# Shaping a minibinder against a mollusc helicase domain

A tryptophan sits in a loop of this molluscan helicase ATP-binding domain-containing protein, its broad ring flanked by leucines. Our 92-residue minibinder meets that surface with two helices and its N-terminal loop.

Target sequence: MVPSKYLSKILTNWRATLKKSLFLKKTGSPCVLIITSSAIRAVELNRSIKDFLDGKCKVAKLFAKHMKVEEQKKFLSKTNCQVGIGTPGRLLLLIKQGVLQLESLVAVVLDWNWRDSKLKRLPDIPEIRKDLVLLLKDFLIETVRGSPCKLALL

Starting binder: SIEPPVSLSEFLFYLIPYVEKRLDEGGDEEEKEELKKGLKELLVEEFKPQVSPKTYEEMKKEVKKSGSLKDAVRAAFSVLRKARRERRRNNQ

This is the structural model for those sequences.
Amino acid sequence: MVPSKYLSKILTNWRATLKKSLFLKKTGSPCVLIITSSAIRAVELNRSIKDFLDGKCKVAKLFAKHMKVEEQKKFLSKTNCQVGIGTPGRLLLLIKQGVLQLESLVAVVLDWNWRDSKLKRLPDIPEIRKDLVLLLKDFLIETVRGSPCKLALL
Amino acid sequence: SIEPPVSLSEFLFYLIPYVEKRLDEGGDEEEKEELKKGLKELLVEEFKPQVSPKTYEEMKKEVKKSGSLKDAVRAAFSVLRKARRERRRNNQ
């Protein structure tokens, strides 16, 4: 499935959500969080959802490779981002430190069906699935349980 | 397989058997035990707003005692069904 079409399908009111997010100017509080298994895949996802993102969206790159935690903290503290794309371990760290906020989320999207070069999906990688379970248990459970925030499997 | 969007309960009931099958395919035993613990805790937390504090504590205890994830699910539902029966009798 093409990721941009998938997001359009689950986020039917995206233009209104984007407009509200841009108006409110909250820093570090994305509307959509996309969770994937690697930095390389995160970069590919960012490219593949370009049509959905609209040119006005700012994307937080929340994965370990190429950016230190302190750089991500500075970006989040200063930036009204609409979409975050990251790996479970880095997301856990940023949420625990209070720089990544969850209150604006309308969707949590797991990069579920994609297979890496070893044919592994997100839940097939031991360290990733461990961190994903912790992320859900400790931080995302309230957001995705009967709230307006959707949980989706890409 | 799962049509979006999904509830957390639907996701957990998909994820738990998926993970349990892969636990049997090898790997580090310490990682496996940490993952099982996390999934058991997530399962119990999903039910927390649906039950009394007393039932929540009983469910935590019984799920923690279970060995497999399959038995953890069975333990959680057993506690839930017991609590529902007791509430019915007390309301009579």

That tryptophan is the target's Trp112. Each design below changes the best binder so far, called the baseline. All structures and effects come from comparing computer predictions, not from measurements.

## Leucine at 11

Changing phenylalanine 11 to leucine is predicted to weaken binding. From the binder's first helix, the ring touches target Leu110, Trp112, Leu136, Leu151 and Leu153. Leucine loses Leu136 and Leu153, suggesting that it fills this hydrophobic patch less well.

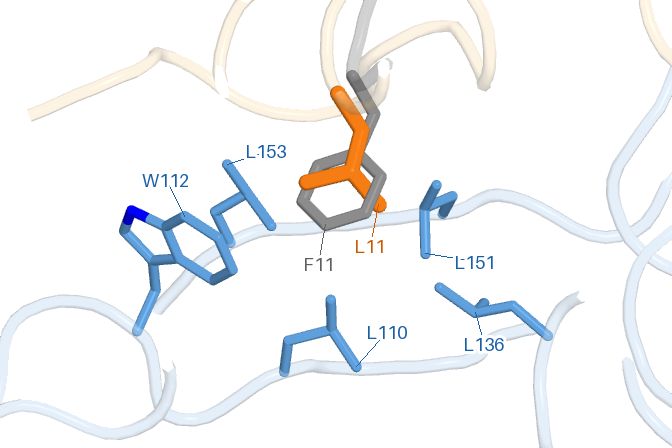
Phenylalanine 11 (gray) to leucine (orange), with target Leu110, Trp112, Leu136, Leu151 and Leu153 (blue). In every panel, a dashed line is a polar contact in that particular model; the text follows the consensus of the predictions, so the two can differ.

## Phenylalanine at 15, asparagine at 35, valine at 39

With leucine 15 to phenylalanine, leucine 35 to asparagine and leucine 39 to valine, predicted binding is far weaker. These helical leucines cover target Trp112, Arg129 and Val133. Their replacements yield no reliable pose, perhaps because size and polarity no longer match.

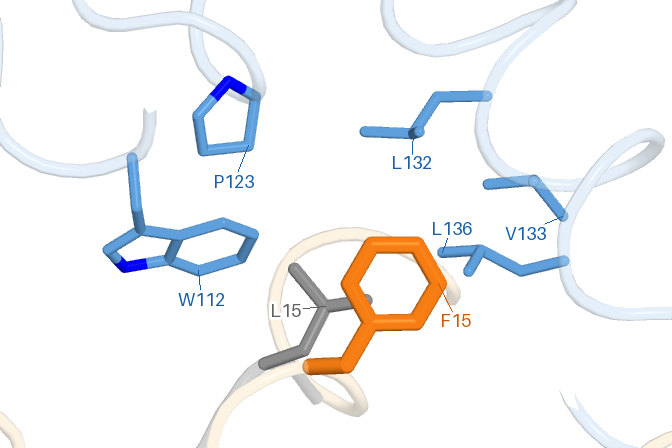
Leucine 15 to phenylalanine, with target Trp112 and Val133.

## Tyrosine at 8, glutamines at 41 and 49

Combining leucine 8 to tyrosine, glutamate 41 to glutamine and proline 49 to glutamine sharply weakens modelled binding. Tyrosine keeps target Ile141 and Val144 and adds Arg145, which position 49 leaves. The salt bridge to target Lys137 becomes a hydrogen bond, one possible cost.

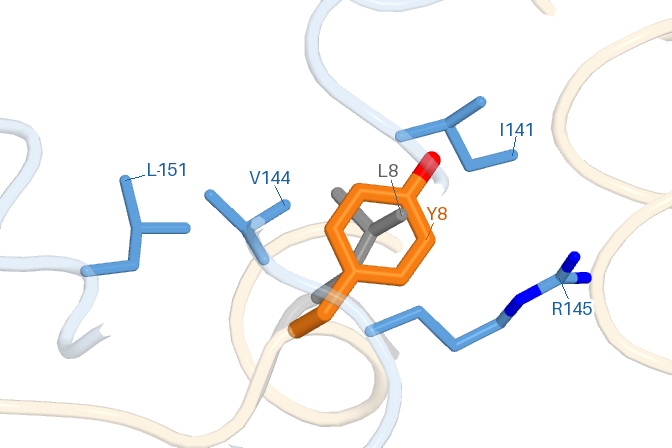
Leucine 8 to tyrosine, with target Ile141, Val144 and Arg145.

## Isoleucine at 18, phenylalanine at 42, glutamate at 54

A design with tyrosine 18 to isoleucine, leucine 42 to phenylalanine and lysine 54 to glutamate is predicted to bind much more weakly. Its placement is uncertain. Isoleucine cannot supply tyrosine's hydrogen bonds to target Arg121 and Asp124, though the other changes may also matter.

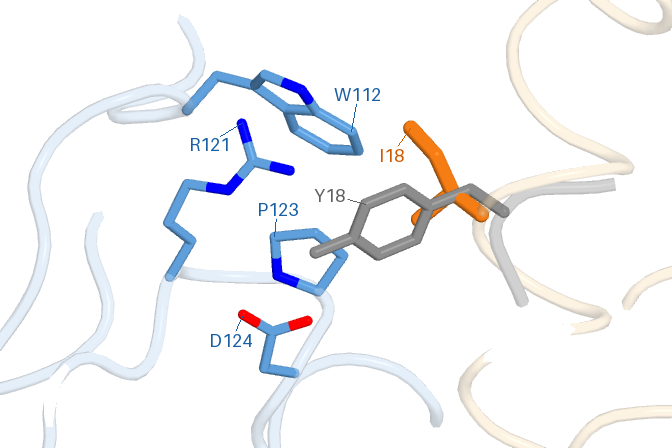
Tyrosine 18 to isoleucine, overlaid on the baseline pose, with target Arg121 and Asp124.

## Aspartate at 45

Shortening glutamate 45 to aspartate, in the second helix, greatly weakens predicted binding. The backbone hydrogen bond to target Arg145 survives, so the contacts leave this drop unexplained.

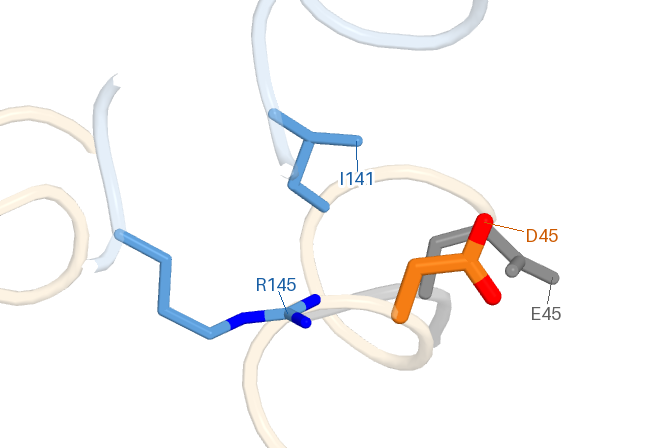
Glutamate 45 to aspartate, with target Ile141 and Arg145.

## Valine at 31, tryptophan at 46, aspartate at 49

Computed binding falls steeply with glutamate 31 to valine, glutamate 46 to tryptophan and proline 49 to aspartate. The original residues meet target Pro126 and Arg145, but this design has no dependable pose. Removing Glu46's salt bridge to that arginine may contribute.

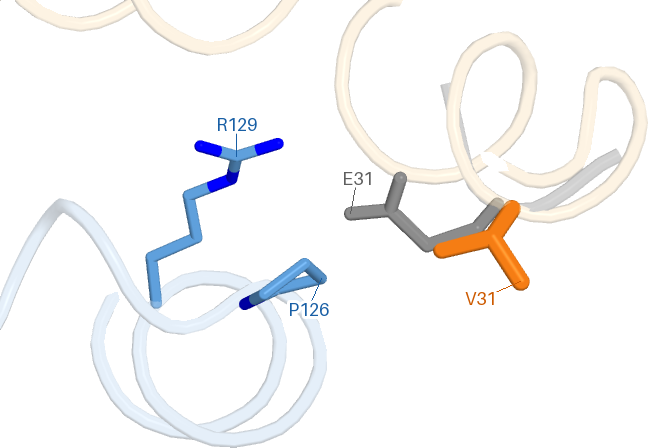
Glutamate 31 to valine, overlaid on the baseline pose, with target Pro126 and Arg129.

## Histidine at 5

With proline 5 to histidine, the design is predicted to bind more tightly and becomes the baseline. Both residues lie against target Lys150, so contacts offer no explanation. Removing proline's ring might let the loop settle more comfortably.

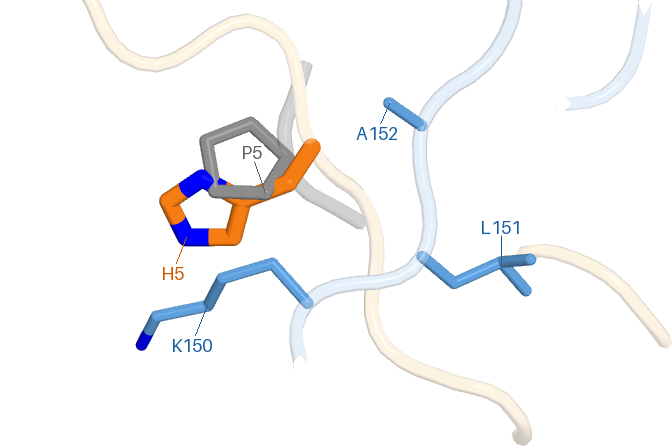
Proline 5 to histidine, with target Lys150, Leu151 and Ala152.

## Leucine at 11, alongside His5

On this baseline, phenylalanine 11 to leucine makes predicted binding much weaker. Target Leu136 and Leu153 again slip out of reach, and binder Glu34 loses its salt bridge to target Lys130.

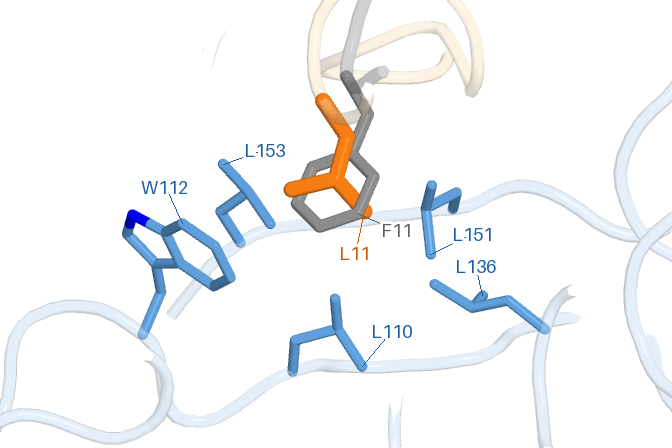
Phenylalanine 11 to leucine, with target Trp112, Leu136 and Leu153.

## Asparagine at 14, methionine at 15, valine at 39

Together, tyrosine 14 to asparagine, leucine 15 to methionine and leucine 39 to valine greatly weaken modelled binding. Methionine keeps target Trp112 and adds Leu136, but Asn14 leaves the tryptophan and Val39 leaves target Val133. The shorter side chains probably bury too little surface.

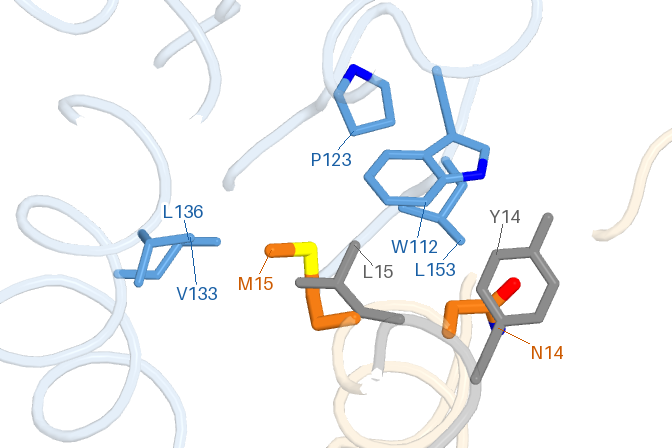
Leucine 15 to methionine and tyrosine 14 to asparagine, with target Trp112 and Leu136.

## Proline at 15

Predicted binding is far weaker after changing leucine 15 to proline. Leucine rests on target Trp112, while the proline design cannot be placed reliably. Lacking a backbone amide hydrogen, proline probably disrupts the first helix.

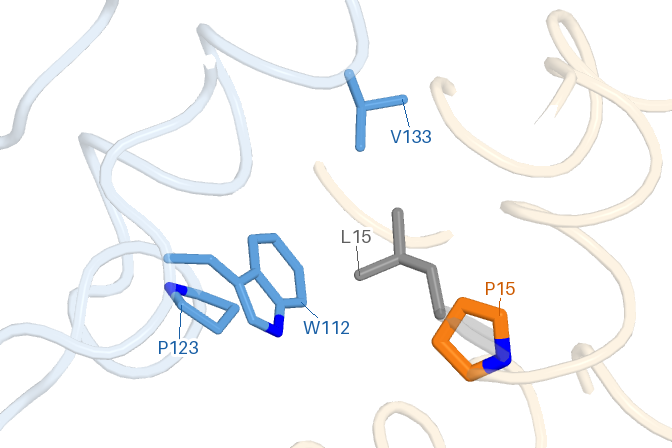
Leucine 15 to proline, overlaid on the baseline pose, with target Trp112.

## Isoleucine at 42

With leucine 42 to isoleucine, the design is expected to bind more weakly. This second-helix position trades target Leu136 for Val133 and Ile141, and salt bridges shift elsewhere. Branching nearer the backbone may fit less well despite the new contacts.

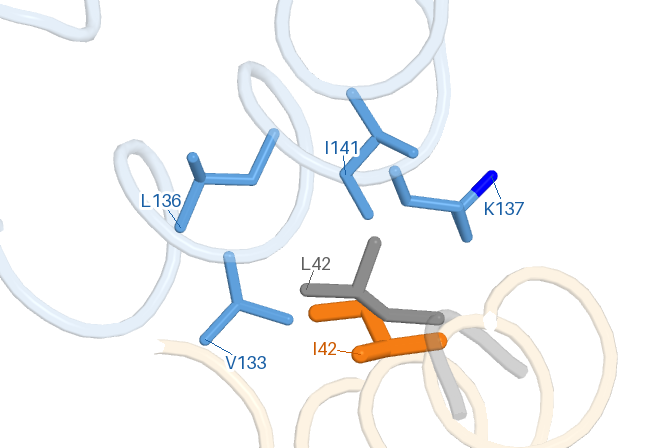
Leucine 42 to isoleucine, with target Val133, Leu136 and Ile141.

## Methionines at 4 and 15, valine at 14

Changing proline 4 to methionine, tyrosine 14 to valine and leucine 15 to methionine brings a large predicted loss in binding. Met4 gains a backbone hydrogen bond to target Tyr6 but loses Ile10. Both helical positions still touch target Trp112, although valine may cover it poorly.

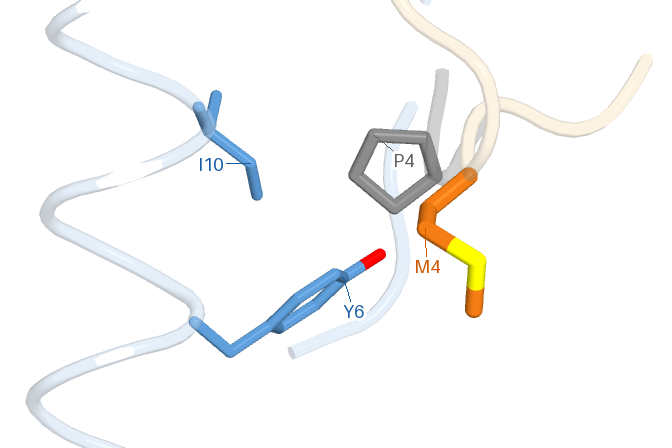
Proline 4 to methionine, with target Tyr6 and Ile10.

## Threonine at 3, glycine at 4, isoleucine at 5

A design with glutamate 3 to threonine, proline 4 to glycine and histidine 5 to isoleucine is predicted to bind more tightly. Thr3 and Gly4 form new hydrogen bonds to the backbone of target Leu153. Position 4 gives up target Tyr6 and Ile10, but Ile5 picks up Ile10 while keeping Lys150.

Binder Ile2 also engages target Trp112, Asn113 and Leu153. The loop appears to zip along the target's strand, though no single change can be credited. All three enter the baseline.

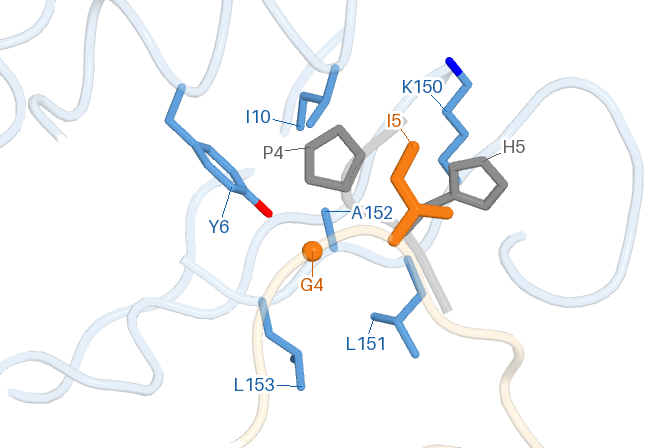
Proline 4 to glycine and histidine 5 to isoleucine, with target Ile10, Lys150 and Leu153.

## Alanine at 38

Changing glycine 38 to alanine leaves predicted binding about the same. Glycine only grazes target Val133 and Lys137 from the second helix, while alanine's methyl reaches Leu134, apparently to little effect. The baseline keeps glycine.

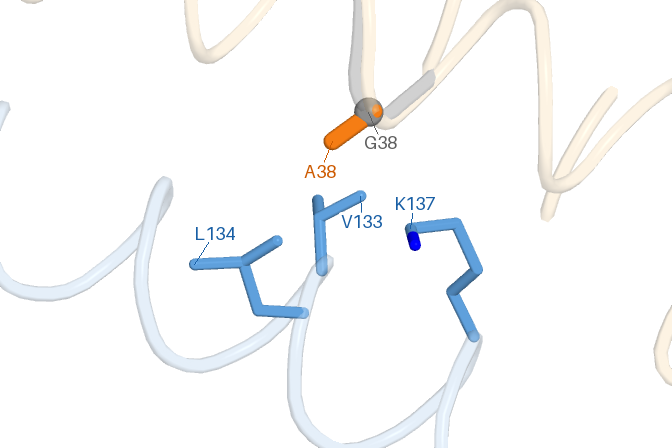
Glycine 38 to alanine, with target Val133, Leu134 and Lys137.

## Methionine at 8, leucine at 11, alanine at 46

Modelled binding weakens with leucine 8 to methionine, phenylalanine 11 to leucine and glutamate 46 to alanine. Leu11 retains all of phenylalanine's partners this time. Met8 trades target Val144 for Leu136 and Leu151, and Ala46 forfeits the salt bridge to target Arg145, so the cost may be shared.

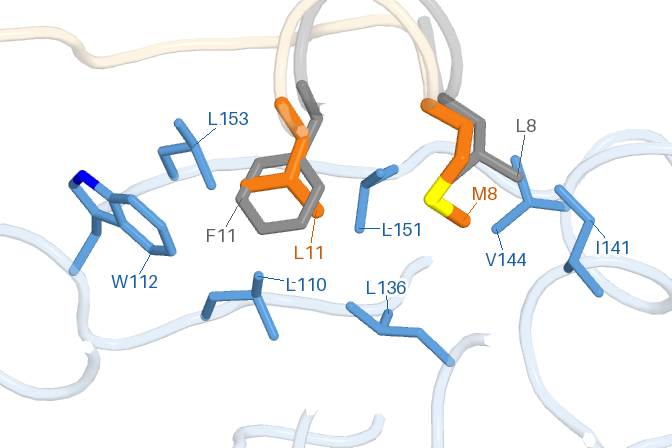
Phenylalanine 11 to leucine and leucine 8 to methionine, with target Leu136, Val144 and Leu151.

## Tyrosine at 1, proline at 2, isoleucine at 39

With serine 1 to tyrosine, isoleucine 2 to proline and leucine 39 to isoleucine, the design is predicted to bind more weakly. Tyr1 gains a hydrogen bond to target Arg121, and Ile39 keeps target Val133. However, binder positions 2, 14 and 15 all lose Trp112, which may outweigh the gain.

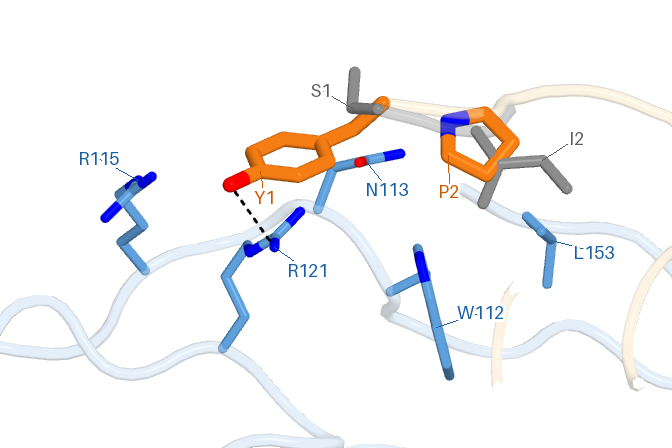
Isoleucine 2 to proline and serine 1 to tyrosine, with target Trp112, Asn113 and Arg121.

## Glutamate at 2, leucine at 4, histidine at 18

Much weaker binding is predicted for isoleucine 2 to glutamate, glycine 4 to leucine and tyrosine 18 to histidine. His18 preserves tyrosine's contacts, and Leu4 keeps the backbone bond to target Leu153. But charged Glu2 disengages, Thr3 loses its hydrogen bond and Ile5 leaves target Ile10, suggesting a loosened loop.

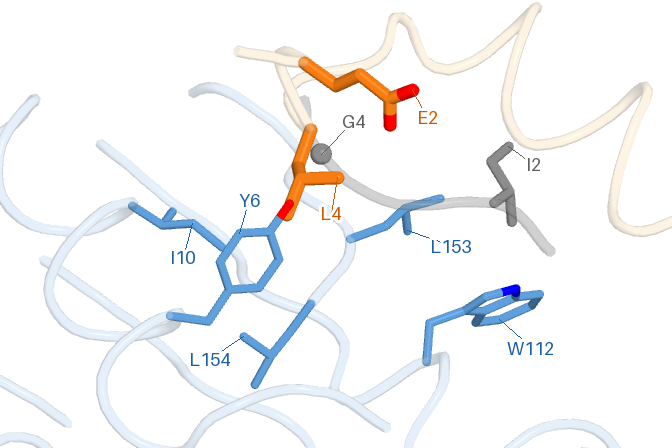
Glycine 4 to leucine and isoleucine 2 to glutamate, with target Tyr6, Trp112 and Leu153.

## Phenylalanines at 6 and 49, valine at 11

Changing valine 6 to phenylalanine, phenylalanine 11 to valine and proline 49 to phenylalanine weakens computed binding. Phe6 keeps its backbone bond to target Leu151 but stops packing against it, and Val11 seems too small, missing target Leu110, Leu136 and Leu153. Phe49 still meets target Arg145, though binder Glu46 loses its salt bridge there.

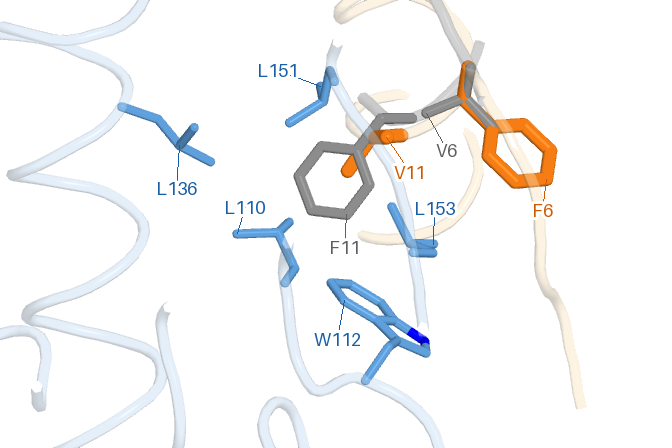
Phenylalanine 11 to valine and valine 6 to phenylalanine, with target Trp112, Leu151 and Leu153.

## What this target wants

The best design overall differs from the start by Thr3, Gly4 and Ile5, and is predicted to bind more tightly, with a confidently modelled interface.

Final binder: SITGIVSLSEFLFYLIPYVEKRLDEGGDEEEKEELKKGLKELLVEEFKPQVSPKTYEEMKKEVKKSGSLKDAVRAAFSVLRKARRERRRNNQ

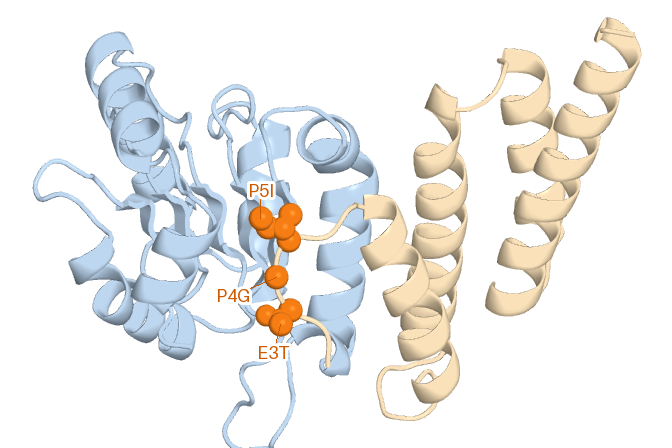
The final complex, with the target pale blue, the binder pale orange and changed side chains as orange spheres.

The predictions favor an N-terminal loop that hydrogen-bonds along the target strand at Leu151 and Leu153. Binder Thr3, Gly4 and Val6 supply those bonds, while hydrophobic Ile2 and Ile5 pack alongside.

In the first helix, they favor a large aromatic ring at Phe11, with Tyr14 and Leu15 covering target Trp112, aliphatic Leu8 against target Ile141 and Val144, and Tyr18 hydrogen-bonding to target Asp124. In the second, they favor leucines at 35, 39 and 42, plus glutamates at 34, 41 and 46 facing target Lys130, Lys137 and Arg145. Many of these preferences rest only on contacts or combined changes.

The single changes give the clearest guide to what to avoid: leucine at 11, proline at 15, isoleucine at 42 and aspartate at 45 each weaken predicted binding.